Interviewer: A tryptophan sits on one helix of our target, an actinomycete MarR family transcriptional regulator, and we have a 63-residue minibinder to meet it.

Target: MPWRASICAYNHRVSAATDSTSHAIARVARLHRAAAERLLRRAGLHAGQELLMMLLWERGALPQGELIEQLGLDASTVTRMVQRLEQAGFVRRSRSSADRRAVIVEPTAAARALREQVGELWQELERLTLAGLAPEECAELVRLLAAVERNLSGQA

Starting binder: MDDYIYGSMFIFARLYAEAKSEEDFRAIEELEREFRRIKENPSEEGFRELERKMFELLRRIRQ

The two are predicted to dock like this:
């Protein structure tokens, strides 16, 4: 017996908003992610490239083999990511003088500016997400999301 | 500190997108708790350690 058939006599007590909560959560999550990815693309980054750049920002120049290992991706995928970032001016490649088979990947000066742009993109995403909401509505949204999170995680 | 918070959010987004098992989600939840603690008393050392753990988990999920 489907739960909707069992709820037929119950429908007067369940609002349409309640029936759509799961859909709203799923749709908002997808839209928020898509907005974040659009902002990253505006800065010149495709999905996944930001994690490669984060490693370089933290660690500096790294052998490409280390990037492959740290990211847990296959070598051809990382090679293409590095090539695209080099074409965009965010990294440069060179050979190690100690081991000519080792390709060293180094962030450029443009990569430092990119780091700041990426930080600003999250602030912009926050403003887009909350646009049109009063400050008290933003606070209420955060509180309600925390409550839903607790319900779904089974902890306080 | 905002840079570290936003960096963490990128890695979390990737972890959630690629997680496959209940064990993966429990591991992410532990990192989420650590993230909340660090935000209450921010330090570069705390965020760097969290970031290391998040990349370790990502590698495990991708294996």
């Amino acid at each position: 017996m489907p739960w909707r058939a069992s709820i037929c006599a119950y429908n007067h007590r369940v609002s349409a908003a309640t029936d759509s909560t799961s859909h709203a959560i799923a749709r908002v999550a997808r839209l928020h992610r898509a907005a974040a990815e659009r902002l990253l693309r505006r800065a010149g980054l495709h999905a996944g490239q930001e994690l490669l750049m984060m490693l370089l920002w933290e660690r500096g120049a790294l052998p490409q083999g280390e990037l492959i290992e740290q990211l847990g991706l296959d070598a051809s995928t990382v090679t293409r990511m590095v090539q695209r970032l080099e074409q965009a001016g965010f990294v440069r490649r060179s050979r190690s003088s100690a081991d000519r088979r080792a390709v060293i990947v180094e962030p450029t000066a443009a990569a430092r500016a990119l780091r700041e742009q990426v930080g600003e993109l999250w602030q912009e995403l926050e403003r887009l997400t909350l646009a049109g909401l009063a400050p008290e509505e933003c606070a209420e949204l955060v509180r309600l999301l925390a409550a839903v999170e607790r319900n779904l995680s089974g902890q306080a | 500190m905002d840079d570290y918070i936003y960096g963490s959010m990128f890695i979390f987004a990737r972890l959630y997108a690629e997680a496959k098992s209940e064990e993966d989600f429990r591991a992410i939840e532990e990192l989420e708790r650590e993230f909340r603690r660090i935000k209450e008393n921010p330090s570069e050392e705390g965020f760097r350690e969290l970031e290391r753990k998040m990349f370790e988990l990502l590698r495990r999920i991708r294996q």

Designer: That is the target's W122, which the binder's first helix lies against. Every structure and outcome here is a computer prediction, not a measurement.

Interviewer: Is the design with M9R and R33E a predicted improvement or regression from the start?

Designer: A large regression. Binder M9 packs against target W122, while binder R33 has no steady contact. With both mutated, no reliable pose emerges, so the start remains the running best.

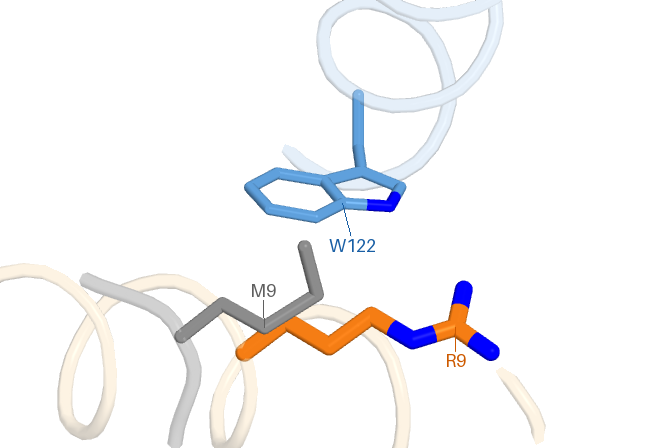
M9R beside target W122, with the old side chain gray, the new one orange and target residues blue. Here and below, any dashes link polar atoms that lie close in one sampled model; some don't hold up in repeat predictions, and the text doesn't count them.

Interviewer: True or false: D3E changes predicted binding very little.

Designer: True. The aspartate grazes target R115 and G119, and the longer glutamate only grazes R115. We keep D3.

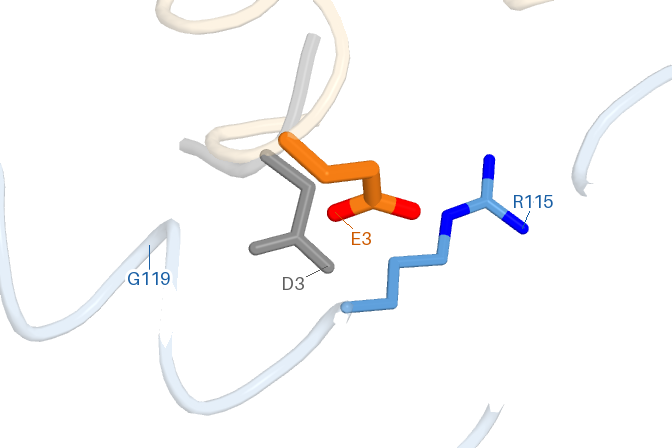
D3E with target R115 and G119.

Interviewer: Predicted gain, loss or no change from R59L?

Designer: A large loss, with no dependable pose. In the third helix, R59 packs against target Q70 and hydrogen-bonds to it, backbone included. Leucine's side chain cannot make those bonds, which probably explains it.

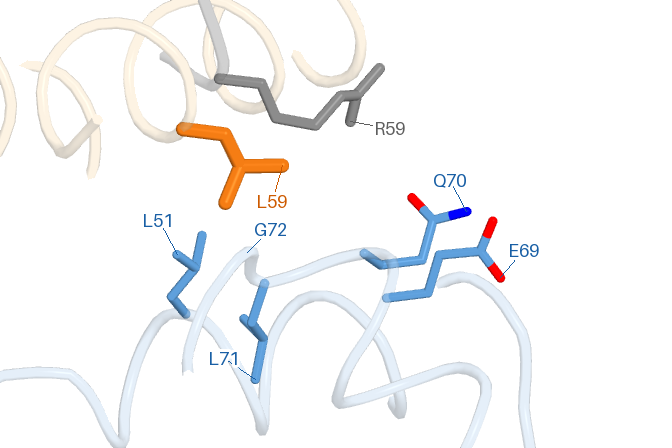
R59L with target E69, Q70 and L71.

Interviewer: Would M9I with F55W be preferred over the running best?

Designer: No, the running best is predicted to bind far better. M9 meets target W122, and F55 meets target L51 and L55. A branched isoleucine or bulkier tryptophan might fit poorly, but without a credible pose I cannot say which.

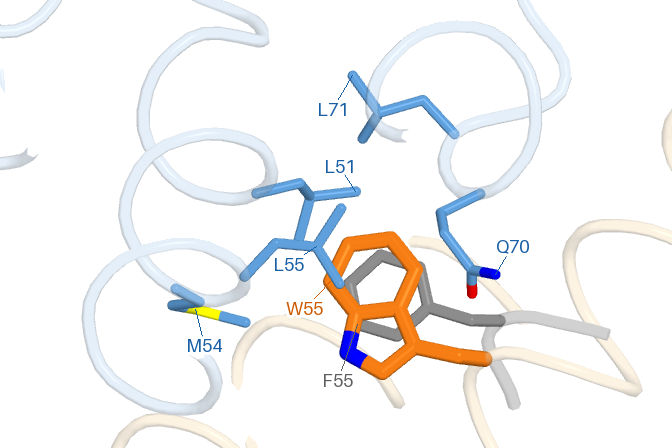
F55W with target L51, M54 and L55.

Interviewer: I need a binder at least as good as the running best. Does R33E alone clear that bar?

Designer: Yes, it matches it in the predictions, though we keep R33. Neither side chain contacts the target steadily. That points to M9R as the trouble earlier, perhaps because a charge suits that spot poorly.

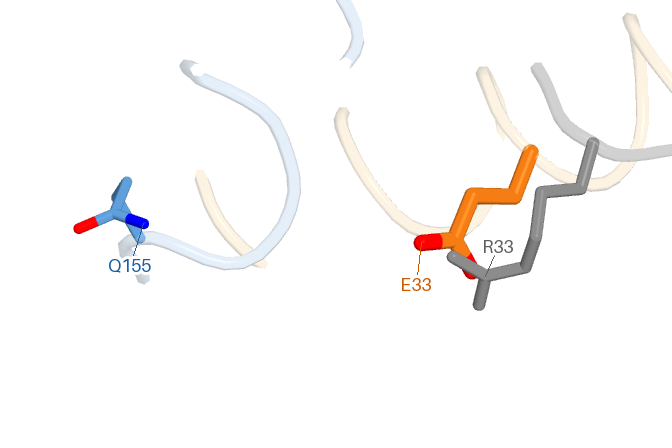
R33E with target Q155.

Interviewer: Is G7F an improvement or a regression?

Designer: A predicted improvement, and the new running best. Glycine hardly reaches target M54, whereas phenylalanine packs against M54, W57 and R115, apparently filling vacant space. Binder Y6 also gains a backbone hydrogen bond to target W122.

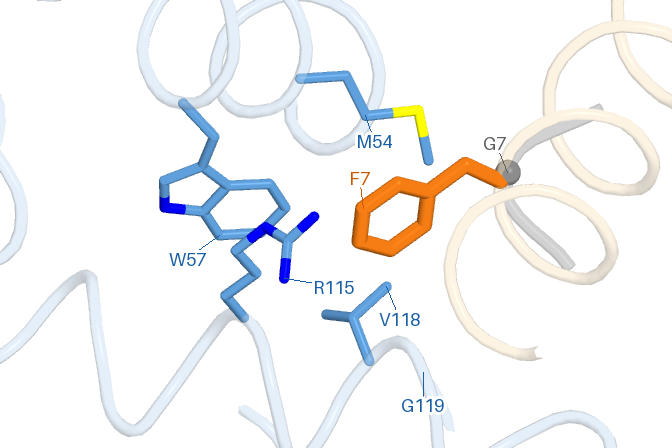
G7F with target M54, W57 and R115.

Interviewer: True or false: E29L, R36K, E51Q and R62E together change little.

Designer: False; predicted binding deteriorates sharply, leaving no trustworthy pose. Originally, E29 brushes target S153, R36 pairs with target E149, and E51 sits near the like-charged target E58. R62 hydrogen-bonds to the backbone of target L71, which glutamate's side chain cannot do, but no mutation is isolated.

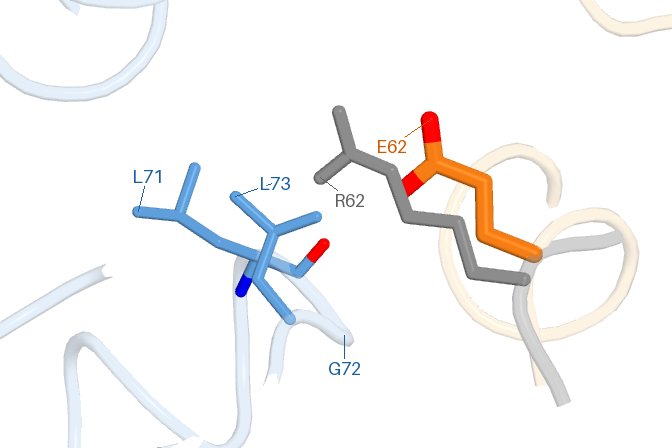
R62E with target L71, G72 and L73.

Interviewer: Gain, loss or no change from Y4R with R14H?

Designer: A predicted gain, and both carry forward. Y4 has no steady partner, but R4 forms a salt bridge with target E58, despite nearing positive R115. H14 keeps the arginine's packing on target L51 and adds a hydrogen bond to E50. Either could be responsible.

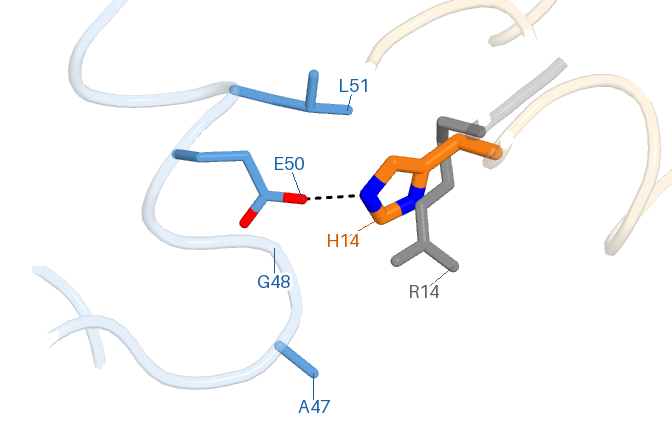
R14H with target E50 and L51.

Interviewer: Would D3E with M9N be preferred?

Designer: No, the running best is predicted to bind better. Position 3 now bridges to target R115 with either acid, and N9 still packs on target W122. Binder R59 loses its bond to the target's Q70 backbone, but the mutated positions offer no clear explanation.

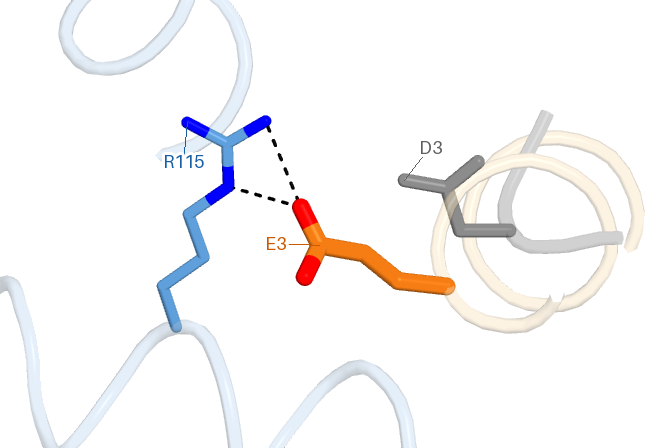
D3E with target R115.

Interviewer: Does D3K with R62E at least match the running best?

Designer: No, its predicted binding falls far short. The pose shifts, and position 3 trades target R115 for E116. Position 62 leaves the target's L71 backbone and L73 for L51, while binder R4 loses target E58. Either charge reversal could be displacing the binder.

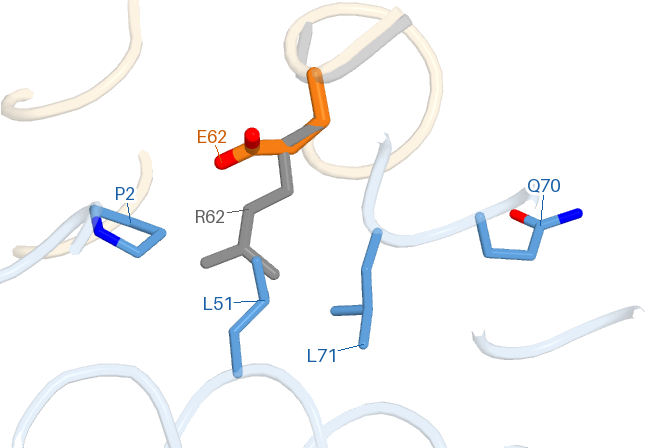
R62E, with the old binder laid onto the new pose, near target L51, Q70 and L71.

Interviewer: Improvement or regression with D2R, D3E, Y6G and F10M?

Designer: A predicted improvement, and all four stay. Unlike D2, R2 reaches the target, hydrogen-bonding to Q123. E3 keeps the R115 bridge and adds packing. G6 gives up tyrosine's hold on target G119 and W122, while M10 retains M54, V118, L121 and W122 but drops L40 and E50. Smaller side chains may let the helix settle, since binder F7 now reaches G119, but the credit cannot be divided.

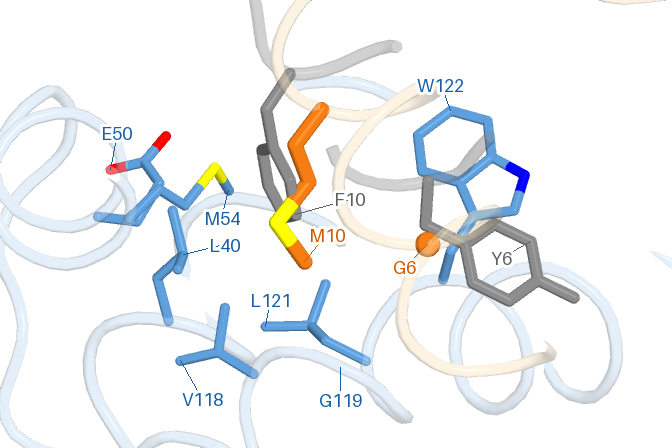
F10M and Y6G with target M54, V118, G119, L121 and W122.

Interviewer: True or false: M9N, F12L, E29R and E51I together make little difference.

Designer: False; predicted binding improves, giving a new running best. R29 gains a salt bridge with target E149, and I51 replaces a like-charge encounter with packing on target E58. Both plausibly suit these acidic spots. Position 12 stays off the interface, and N9 still meets target W122, so asparagine is acceptable in this company.

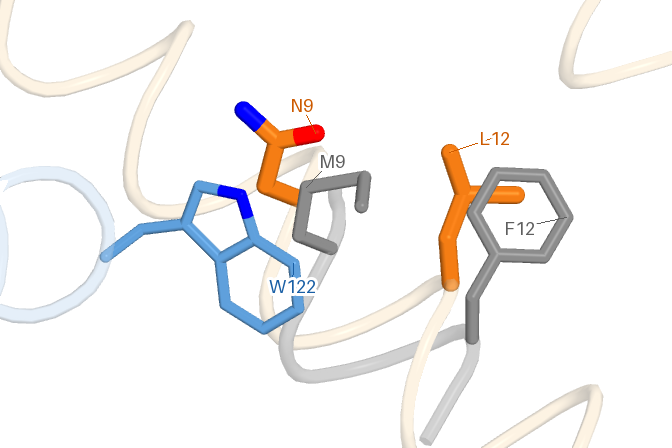
M9N and F12L with target W122.

Interviewer: Gain, loss or no change from E3F?

Designer: No predicted change, so E3 stays. Phenylalanine loses the salt bridge and the G119 contact but still packs on target R115, as binder F7 now does too. Packing may compensate for the lost charge pair.

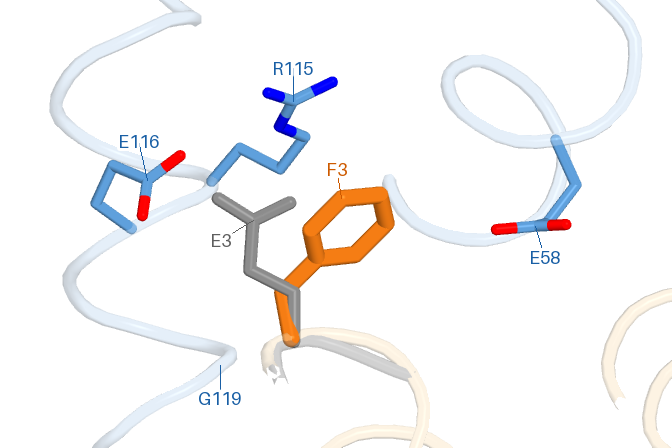
E3F with target R115 and G119.

Interviewer: Would R2I, F7A, I51V and F55M be preferred?

Designer: No, the running best is predicted to bind far better. Position 2 only skims the target either way, but the others lose contacts. A7 keeps target M54 without W57, V118 or G119, V51 loses E58, and M55 holds only L55, dropping L51 and M54. The combined loss of packing is the likely cause.

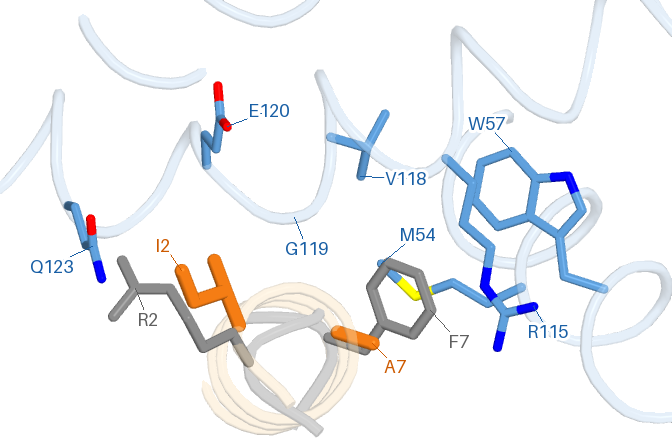
F7A and R2I with target M54, W57, V118, G119 and Q123.

Interviewer: Does the design with R2L, R4F, A17E and R29N meet the bar of the running best?

Designer: Yes, it is predicted to match it, without replacing it. Position 2 stays marginal, and the bridges from R4 to target E58 and R29 to target E149 disappear. New ones join E17 to target R33 and binder R48 to E58, perhaps offsetting the losses.

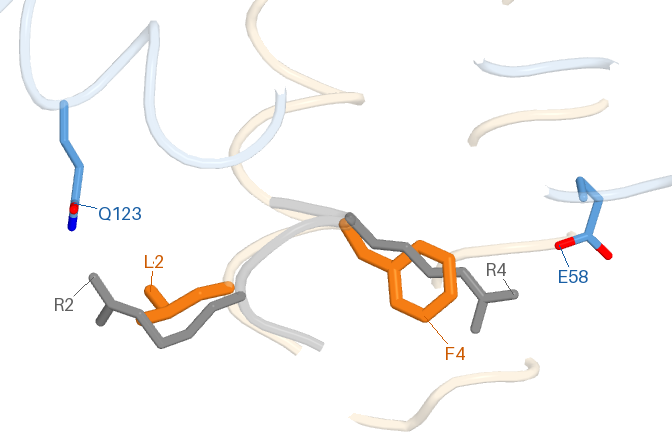
R2L and R4F with target E58 and Q123.

Interviewer: Is E22T an improvement or a regression?

Designer: Neither; it is predicted to perform on par, and E22 stays. This second-helix position has no steady target contact before or after.

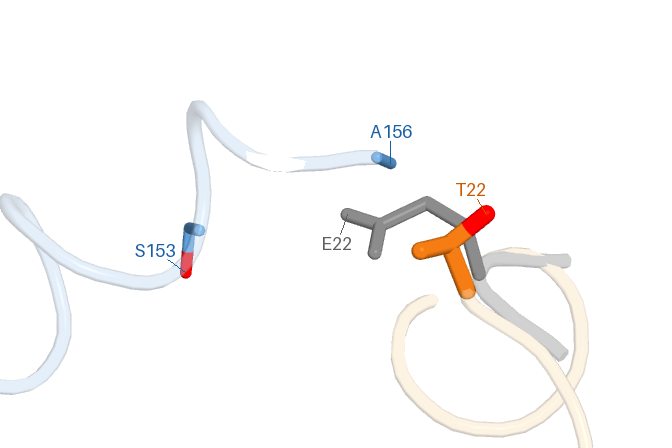
E22T with target S153 and A156.

Interviewer: True or false: F7I with F25N changes binding very little.

Designer: False; predicted binding deteriorates. Isoleucine holds target M54 but loses W57, V118 and G119, probably lacking the ring's reach. Position 25 has no steady target contact either way, though an effect on the binder's fold remains possible.

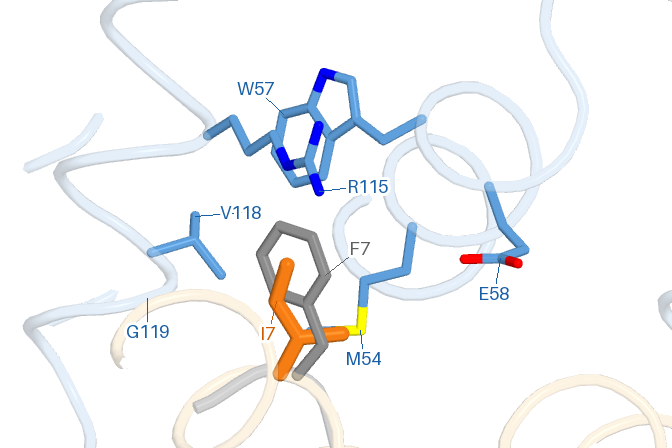
F7I with target M54, W57, V118 and G119.

Interviewer: Which design is best overall?

Designer: The one completed by M9N, F12L, E29R and E51I. It has a confidently modelled interface and is predicted to bind far better than the start.

Final binder: MRERIGFSNMILAHLYAEAKSEEDFRAIRELEREFRRIKENPSEEGFRELIRKMFELLRRIRQ

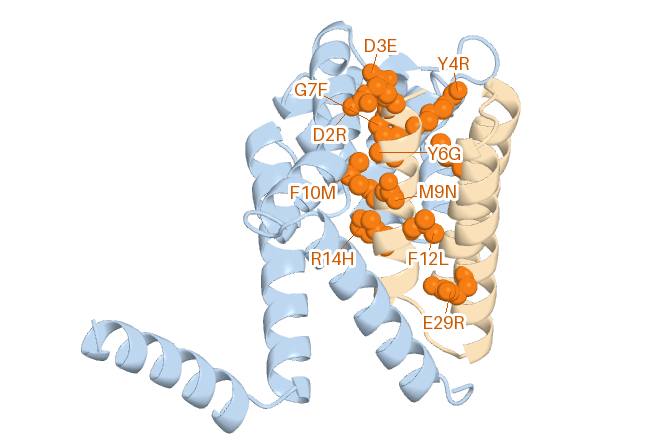
The final complex, with the target pale blue, the binder pale orange and side chains that differ from the start as orange spheres.

Interviewer: What does this target want from a binder?

Designer: The predictions favor a nonpolar core: an aromatic ring at binder position 7 against target M54, W57 and V118, methionine at 10 against L121 and W122, and phenylalanine at 55 over L51, M54 and L55. Around it, they favor histidine at 14 for target E50, isoleucine at 51 beside E58, and arginines at 59 and 62 for the target's E69 to L73 stretch. Salt bridges from positions 3, 4 and 29 appear replaceable. The changes they suggest avoiding are shrinking position 7, putting leucine at 59 and, less certainly, placing arginine at 9 or glutamate at 62.